# Mutations in a minibinder for 4a-hydroxytetrahydrobiopterin dehydratase

Target, 4a-hydroxytetrahydrobiopterin dehydratase: MGFETLLGKTPATLEEIRIRVGHALQRHPLCRNVRFDIVSVPRTARGGNWTISLHAVEPTALWEASDIVADIQAAYDLQAARA

Starting binder: SQLEELKRVAKERIKAIKKVFEAAEKKVEAKGGSPGGIAIIKIIKAFEDMLDALEAELDDEDISEDSVVDILGSIEQIFSSFKRHFRYYLDEDD

Structure prediction before any mutation:
């Protein structure tokens, strides 16, 4: 009974994911200046094929940013990146 | 290499999350060092120990990319668990 496609993950390009993460972080006052990169990873049994690299982040910003990113990770899969 | 980049990402995330845990320890200490506060600090240090164990796994020269990705997931689960346990205790100061 594999209904993992019913979990609501939407395929998106790296650029689309970067834009959505950036927009979501920008809306939160503590995360507005958080710098990040989107990193492709091999797909795991837990389902994700990308993660985030957060740079120069303060503790309170990391707390909120991790929640925001987790929601986006749950919603989107990275489409195969073109070489 | 992709493996080395993933290891770097995981290590940087561990370092950043440890700063959150250190800040939480300082908040607990500022509240006066009661027996309840001492117990909370020990729990926070247990979360730190879990991150230290994952960091040690990352130093294994034979570690695979899949293992590093699994470690990244474990790091997030540890942080998520920490936030659930301590959200209200730490947020009262704001």
């Amino acid at each position: 009974m594999g209904f993992e496609t019913l979990l609501g993950k939407t395929p998106a390009t790296l650029e689309e994911i970067r834009i959505r993460v950036g927009h979501a972080l920008q809306r939160h006052p503590l995360c507005r200046n958080v710098r990040f990169d989107i990193v492709s990873v091999p797909r795991t049994a837990r389902g994700g094929n990308w993660t985030i690299s957060l740079h120069a982040v303060e503790p309170t910003a990391l707390w909120e940013a991790s929640d925001i990113v987790a929601d986006i990770q749950a919603a989107y899969d990275l489409q195969a990146a073109r070489a | 290499s992709q493996l080395e980049e993933l290891k770097r990402v995981a290590k940087e995330r561990i370092k950043a999350i440890k700063k959150v845990f250190e800040a939480a320890e300082k908040k607990v200490e500022a509240k006066g060092g009661s027996p309840g506060g001492i117990a909370i600090i020990k729990i926070i240090k247990a979360f730190e120990d879990m991150l230290d164990a994952l960091e040690a796994e990352l130093d294994d020269e034979d570690i695979s990319e899949d293992s590093v990705v699994d470690i990244l997931g474990s790091i997030e689960q540890i942080f998520s668990s920490f936030k659930r346990h301590f959200r209200y205790y730490l947020d009262e100061d704001d």

All structures and binding effects described here are computed predictions, and none has been measured.

## Candidate 1: V69->A + R87->K

The predicted effect of V69->A + R87->K is a large improvement in binding over the starting design. In binder helix 3, V69 lies against target loop residues V41, P42 and T44, whereas A69 touches only P42. R87 grazes target W63 and D67, while K87 rests on W63, which loses contact with binder V20 and L90. A smaller residue may let the helix sit better against the loop, but neither mutation is tested alone. This candidate becomes the parent, the design on which further mutations are made.

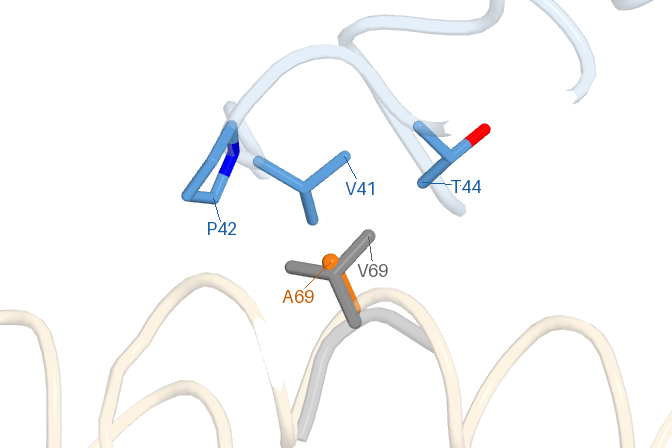
V69->A beside target V41, P42 and T44, with the old side chain in gray, the new one in orange and target residues in blue. Dashes in these pictures mark polar contacts in a single prediction; a bond that most other predictions lack is treated as absent in the text.

## Candidate 2: Q2->Y

The binder with Q2->Y should bind the target more avidly than the parent. At the start of helix 1, Q2 hydrogen-bonds to the backbone of target S40. Y2 bonds to the backbone of both S40 and V41 and lies against S40 and P42, although binder E65 loses its contact with P42. Tyrosine probably suits this site by combining a flat ring with a polar hydroxyl. The mutation is carried forward.

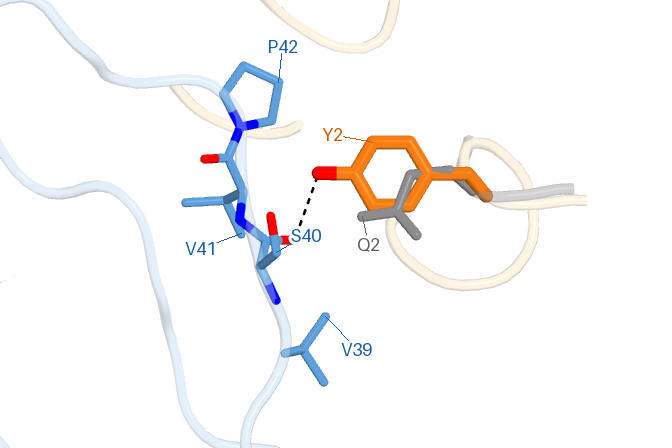
Q2->Y with target V39, S40, V41 and P42.

## Candidate 3: K19->L + F82->L

K19->L + F82->L likely makes a looser binder than the parent. Position 19 in helix 1 only brushes target P59, as either lysine or leucine. In helix 3, F82 rests against target W63, but L82 has no lasting target contact, and binder V20 returns to W63. Loss of the aromatic contact is a plausible cause, though the mutations are not separated. Neither is kept.

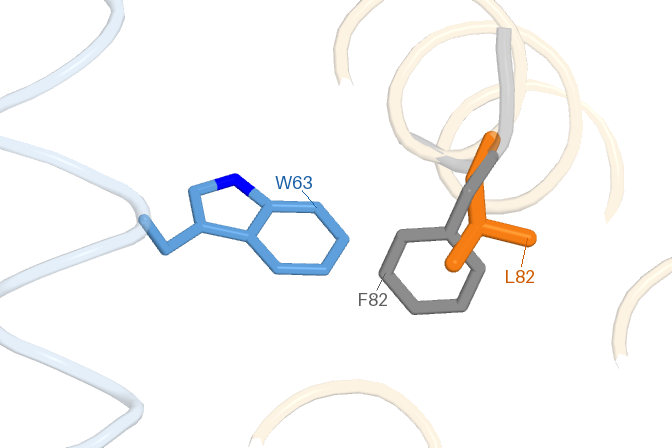
F82->L with target W63.

## Candidate 4: Q77->E

The binder bearing Q77->E is predicted to stick to the target about as well as the parent. Q77 in helix 3 hardly reaches target loop residue R46, whereas E77 forms a salt bridge with it. The cost of stripping water from both charges may offset their attraction. The parent keeps Q77.

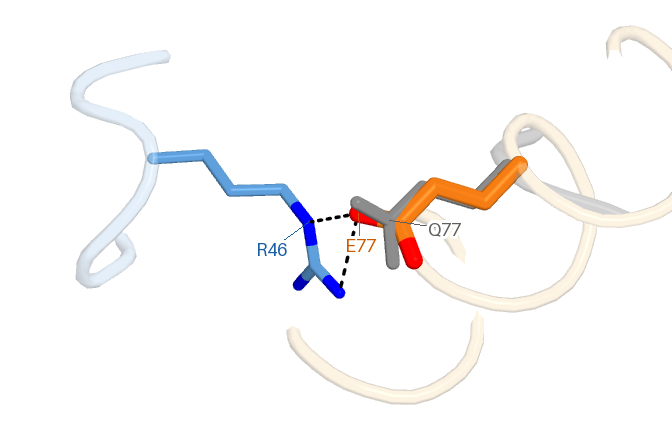
Q77->E with target R46.

## Candidate 5: K19->N

With K19->N, the modelled complex appears about as stable as the parent's. Both side chains make only glancing contact with target P59, so the lysine's length and charge seem dispensable. This tolerance hints that F82->L is the costlier mutation in candidate 3, although asparagine is an imperfect guide to leucine. The parent is unchanged.

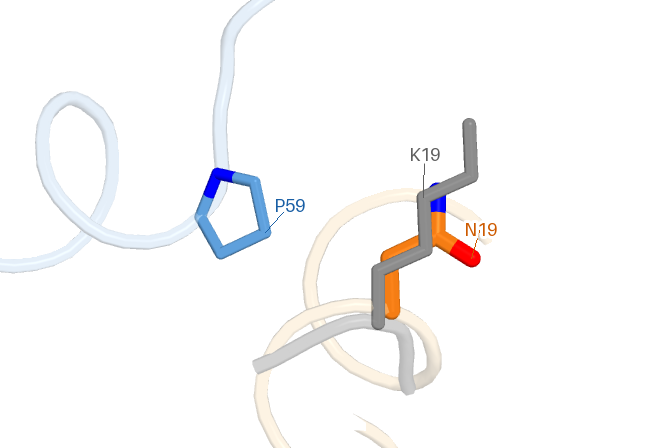
K19->N with target P59.

## Candidate 6: Y2->L

Y2->L reduces predicted binding relative to the parent. Y2 hydrogen-bonds to the target backbone at S40 and V41 and covers S40 and P42, while L2 merely skims S40. Leucine has neither a ring nor a polar group, which suggests that hydrophobicity alone is insufficient here. Y2 stays.

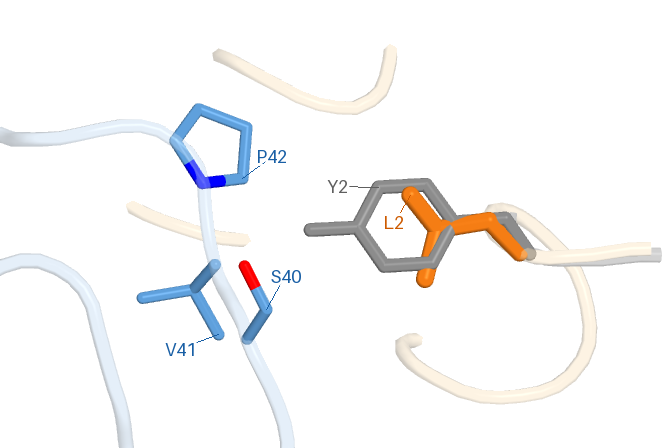
Y2->L with target S40, V41 and P42.

## Candidate 7: F79->S + K83->W

The binder with F79->S + K83->W should bind far less avidly than the parent. In the parent's helix 3, F79 lies across L62, W63 and S66 of a target helix. K83 runs along W63, hydrogen-bonds to its backbone and to S66, and forms a salt bridge with target D67. The candidate cannot be placed reliably on the target, so its contacts are unknown. Serine removes a large nonpolar surface and tryptophan replaces a flexible charge with bulk, and either could be responsible. Both are discarded.

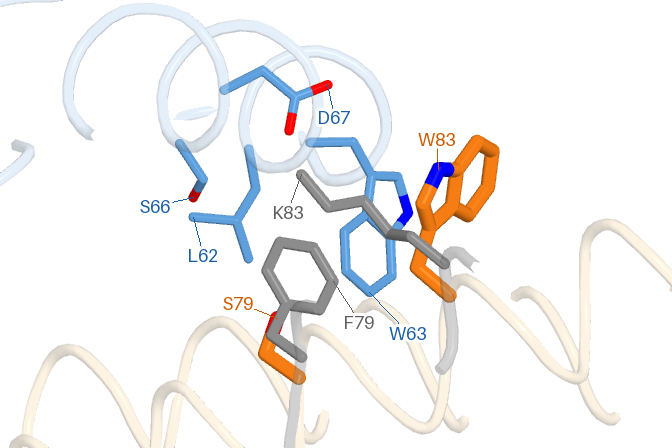
F79->S + K83->W with target L62, W63, S66 and D67.

## Candidate 8: A69->I + D70->H

A69->I + D70->H likely makes a much looser binder than the parent. In the parent, A69 meets target P42 and D70 lightly touches target T44, but the candidate has no dependable bound model. Crowding of the loop by branched isoleucine would agree with candidate 1, although the histidine may also contribute. The parent stands.

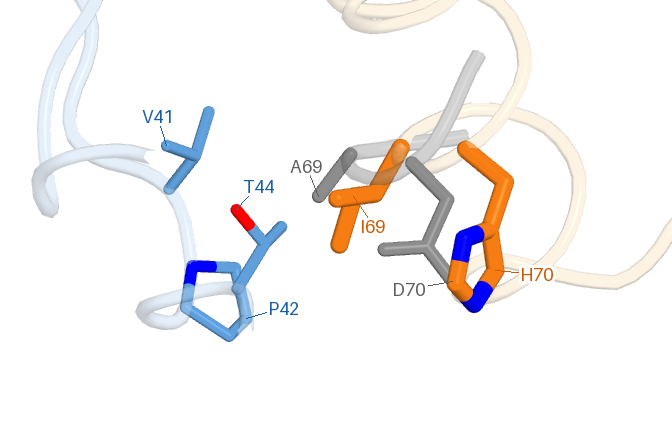
A69->I + D70->H with target V41, P42 and T44.

## Candidate 9: V9->N + F86->Y

The binder bearing V9->N + F86->Y is expected to stick far worse than the parent. V9 in helix 1 sits against target strand residue S53, and F86 in helix 3 against target W63. The candidate's position on the target is uncertain. Both mutations add polar groups that could be costly to bury, and their effects cannot be told apart. Neither is retained.

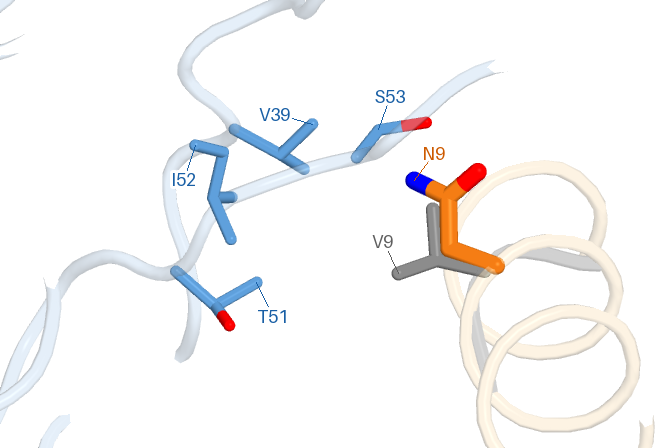
V9->N, laid onto the parent's pose, with target V39, T51, I52 and S53.

## Candidate 10: R13->V + Q77->E

Carrying R13->V + Q77->E, the modelled complex appears far less stable than the parent's. R13 in helix 1 hydrogen-bonds to the backbone of target I52, whereas V13 makes no persistent contact. E77 lies against target R46 and forms the salt bridge that Q77 lacks. Because Q77->E alone is neutral in this parent, the loss points to R13->V, probably because valine is short and has no side-chain hydrogen-bond donor. The pair is dropped.

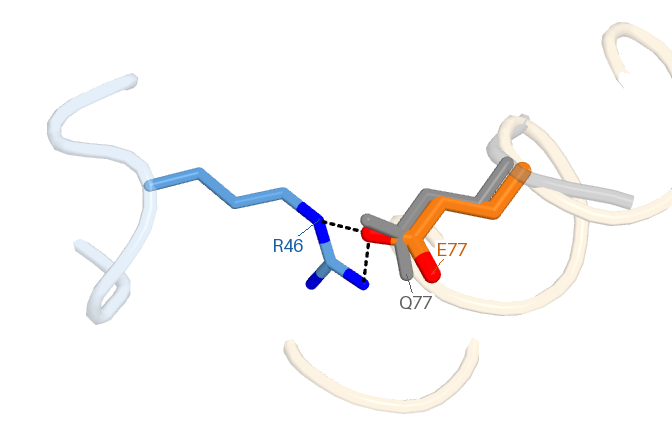
Q77->E with target R46.

## Candidate 11: F79->M

The computed effect of F79->M is weaker binding than the parent's. F79 spans target L62, W63 and S66, while M79 reaches only W63. Binder V20 and L90 also move onto W63 as F86 leaves it. A flexible methionine apparently cannot fill this patch as a broad ring does, which also fits the serine in candidate 7. F79 remains.

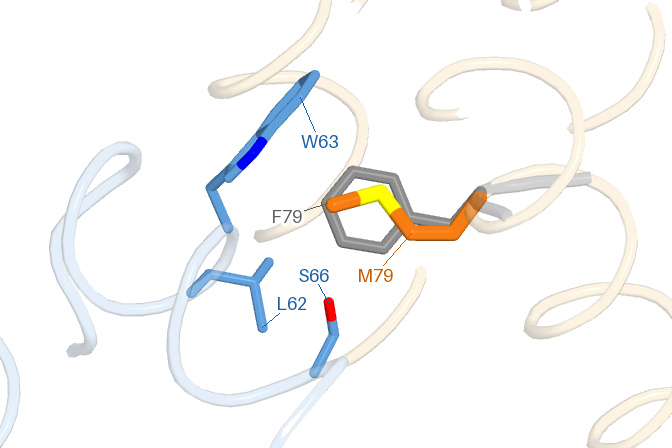
F79->M with target L62, W63 and S66.

## Candidate 12: V9->D + F82->L

The binder with V9->D + F82->L should bind much less avidly than the parent. The parent's V9 contacts target S53 and its F82 contacts target W63, but no trustworthy arrangement emerges for the candidate. The drop exceeds that of candidate 3, which shares F82->L, suggesting an added penalty for burying a charge against the strand. Both mutations are set aside.

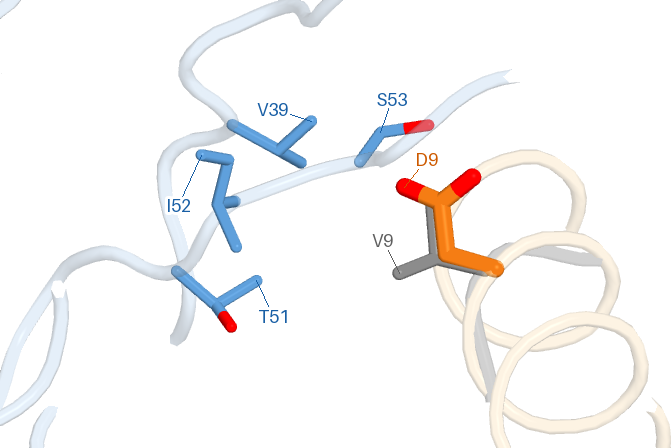
V9->D, laid onto the parent's pose, with target V39, T51, I52 and S53.

## Candidate 13: A69->G + K83->Q

A69->G + K83->Q likely makes the binder neither tighter nor looser than the parent. A69 rests on target P42, while G69 only grazes P42 and T44. Q83 keeps the lysine's contact and backbone hydrogen bond with target W63, loses the bond to S66, and swaps the D67 salt bridge for a hydrogen bond. Binder L6 gains contact with target P42, and binder E76 bonds to target T51. A long polar side chain may suffice at position 83, although gains and losses could be cancelling. The parent is retained.

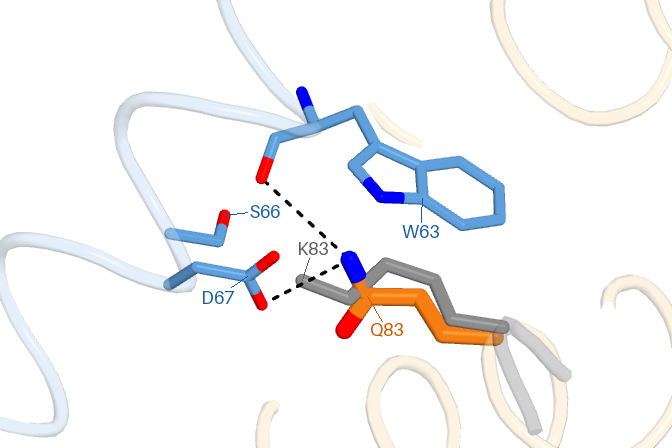
K83->Q with target W63, S66 and D67.

## Candidate 14: Y2->W + K83->L

The binder bearing Y2->W + K83->L is predicted to stick far worse than the parent. Its placement is too uncertain to assign contacts. Leucine cannot reproduce the polar bonds of K83 to target W63, S66 and D67, and tryptophan, bulkier than Y2 and lacking its hydroxyl, may fit poorly at target S40 to P42. Either could explain the result, and neither is kept.

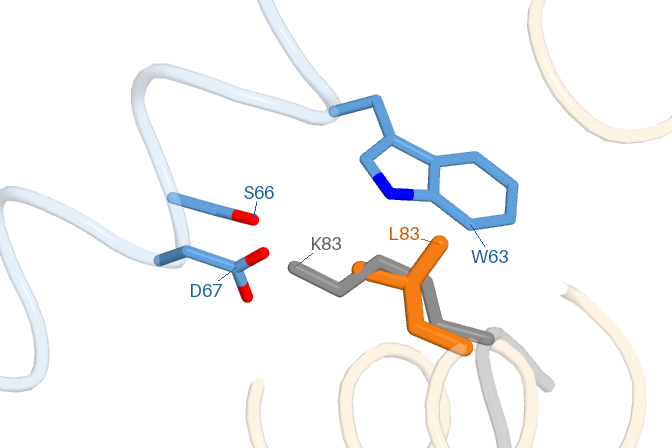
K83->L, laid onto the parent's pose, with target W63, S66 and D67.

## Candidate 15: A16->N

With A16->N, the predicted complex appears roughly as stable as the parent's. A16 in helix 1 is marginally in touch with target V57 and L62. N16 settles against V57, and binder E12 gains a hydrogen bond to target S53. There seems to be room for the larger residue, but the added contacts bring no clear advantage. A16 stays.

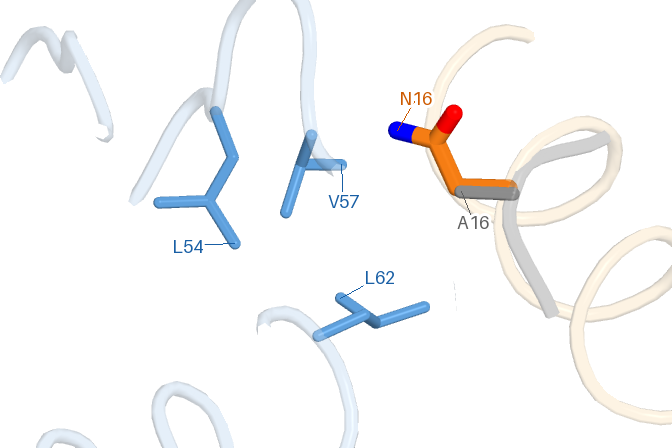
A16->N with target L54, V57 and L62.

## Candidate 16: V20->A + L72->I

V20->A + L72->I improves predicted binding over the parent. In helix 1, V20 contacts target P59 and L62, and A20 keeps only P59. In helix 3, L72 skims target V41 and T51, whereas I72 sits against T51. Binder A23 now meets P59, and binder E76 hydrogen-bonds to T51. The helices may be seating more closely, though neither mutation can be credited alone. This candidate becomes the parent.

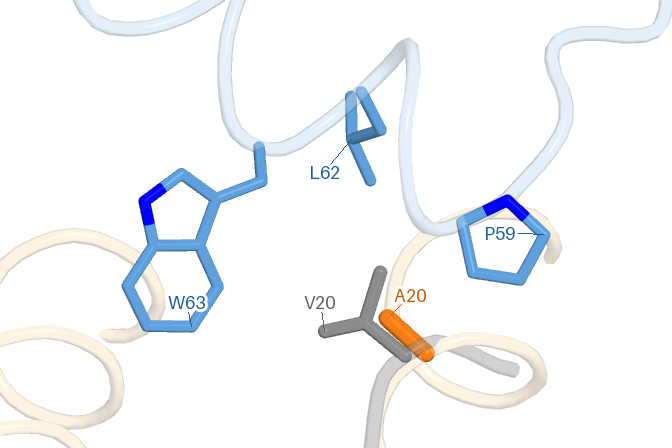
V20->A with target P59, L62 and W63.

## Candidate 17: K42->G + Q77->E

The binder with K42->G + Q77->E should bind about as avidly as the parent. Binder position 42, in helix 2, has no sustained target contact with either residue. Q77 rests against target R46 in this parent, and E77 forms a salt bridge there, again without evident benefit. Neither mutation is adopted.

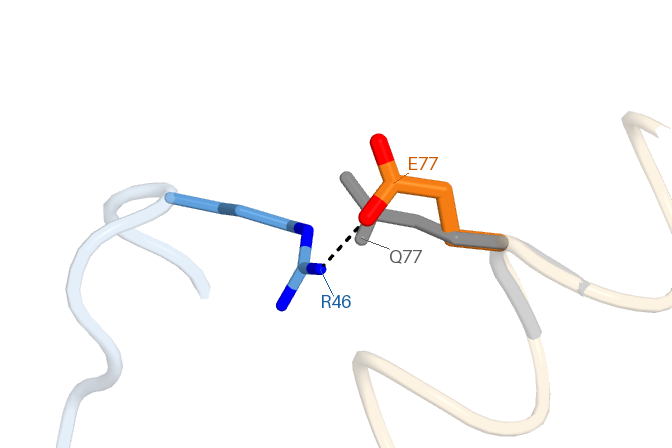
Q77->E with target R46.

## Candidate 18: A23->Y + E65->A

A23->Y + E65->A likely leaves binding about as tight as the parent's. A23 in helix 1 touches target P59, and Y23 extends this contact to T60. Position 65 in helix 3 stays at the fringe of target P42 with either residue, while binder D66 gains contact with that proline. Both mutated positions may be too peripheral to matter much. The parent is unchanged.

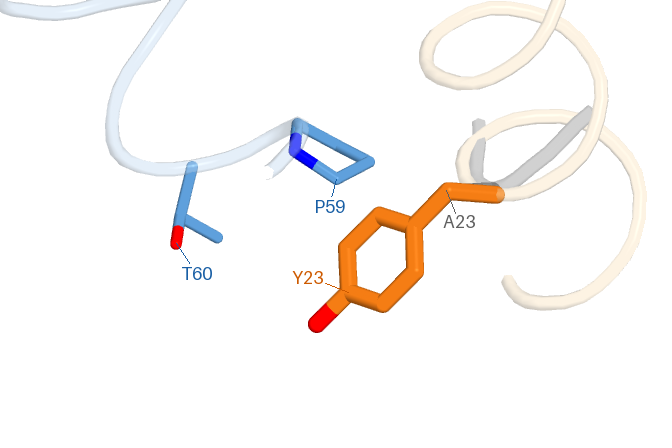
A23->Y with target P59 and T60.

## The resulting design

The best design overall is candidate 16, which carries Q2->Y + V20->A + V69->A + L72->I + R87->K. It is predicted to bind far better than the starting design, and its interface is modelled with confidence.

Final binder: SYLEELKRVAKERIKAIKKAFEAAEKKVEAKGGSPGGIAIIKIIKAFEDMLDALEAELDDEDISEDSVADIIGSIEQIFSSFKRHFKYYLDEDD

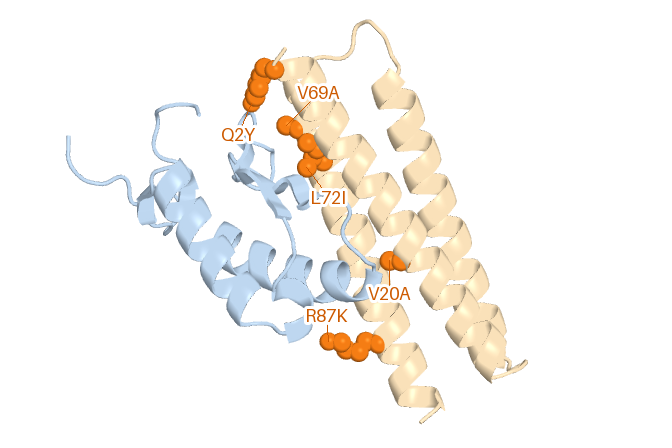
The whole final complex, with the target in pale blue, the binder in pale orange and side chains that differ from the start as orange spheres.

## What the predictions favor

At the target helix around W63, the predictions favor phenylalanines at binder positions 79, 82 and 86, with the most direct evidence for F79. Position 83 appears to need a long polar side chain that reaches the W63 backbone and D67, such as lysine or possibly glutamine.

Along the target's strands, they favor tyrosine at binder position 2 for S40 and the adjoining P42, a compact nonpolar residue such as valine at 9 against S53, and arginine at 13 to hydrogen-bond with the I52 backbone. Small residues are favored at binder positions 69 and 20, facing the target's P42 and P59, together with I72 against T51 and K87, although each of these four is introduced as part of a pair.

Leucine at binder position 2, valine at 13 and methionine at 79 are best avoided. On evidence from paired mutations, so are polar residues at 9, bulk at 69, leucine at 82 and hydrophobic residues at 83. A salt bridge to target R46 and extra contacts from binder positions 16 and 23 bring no clear predicted gain.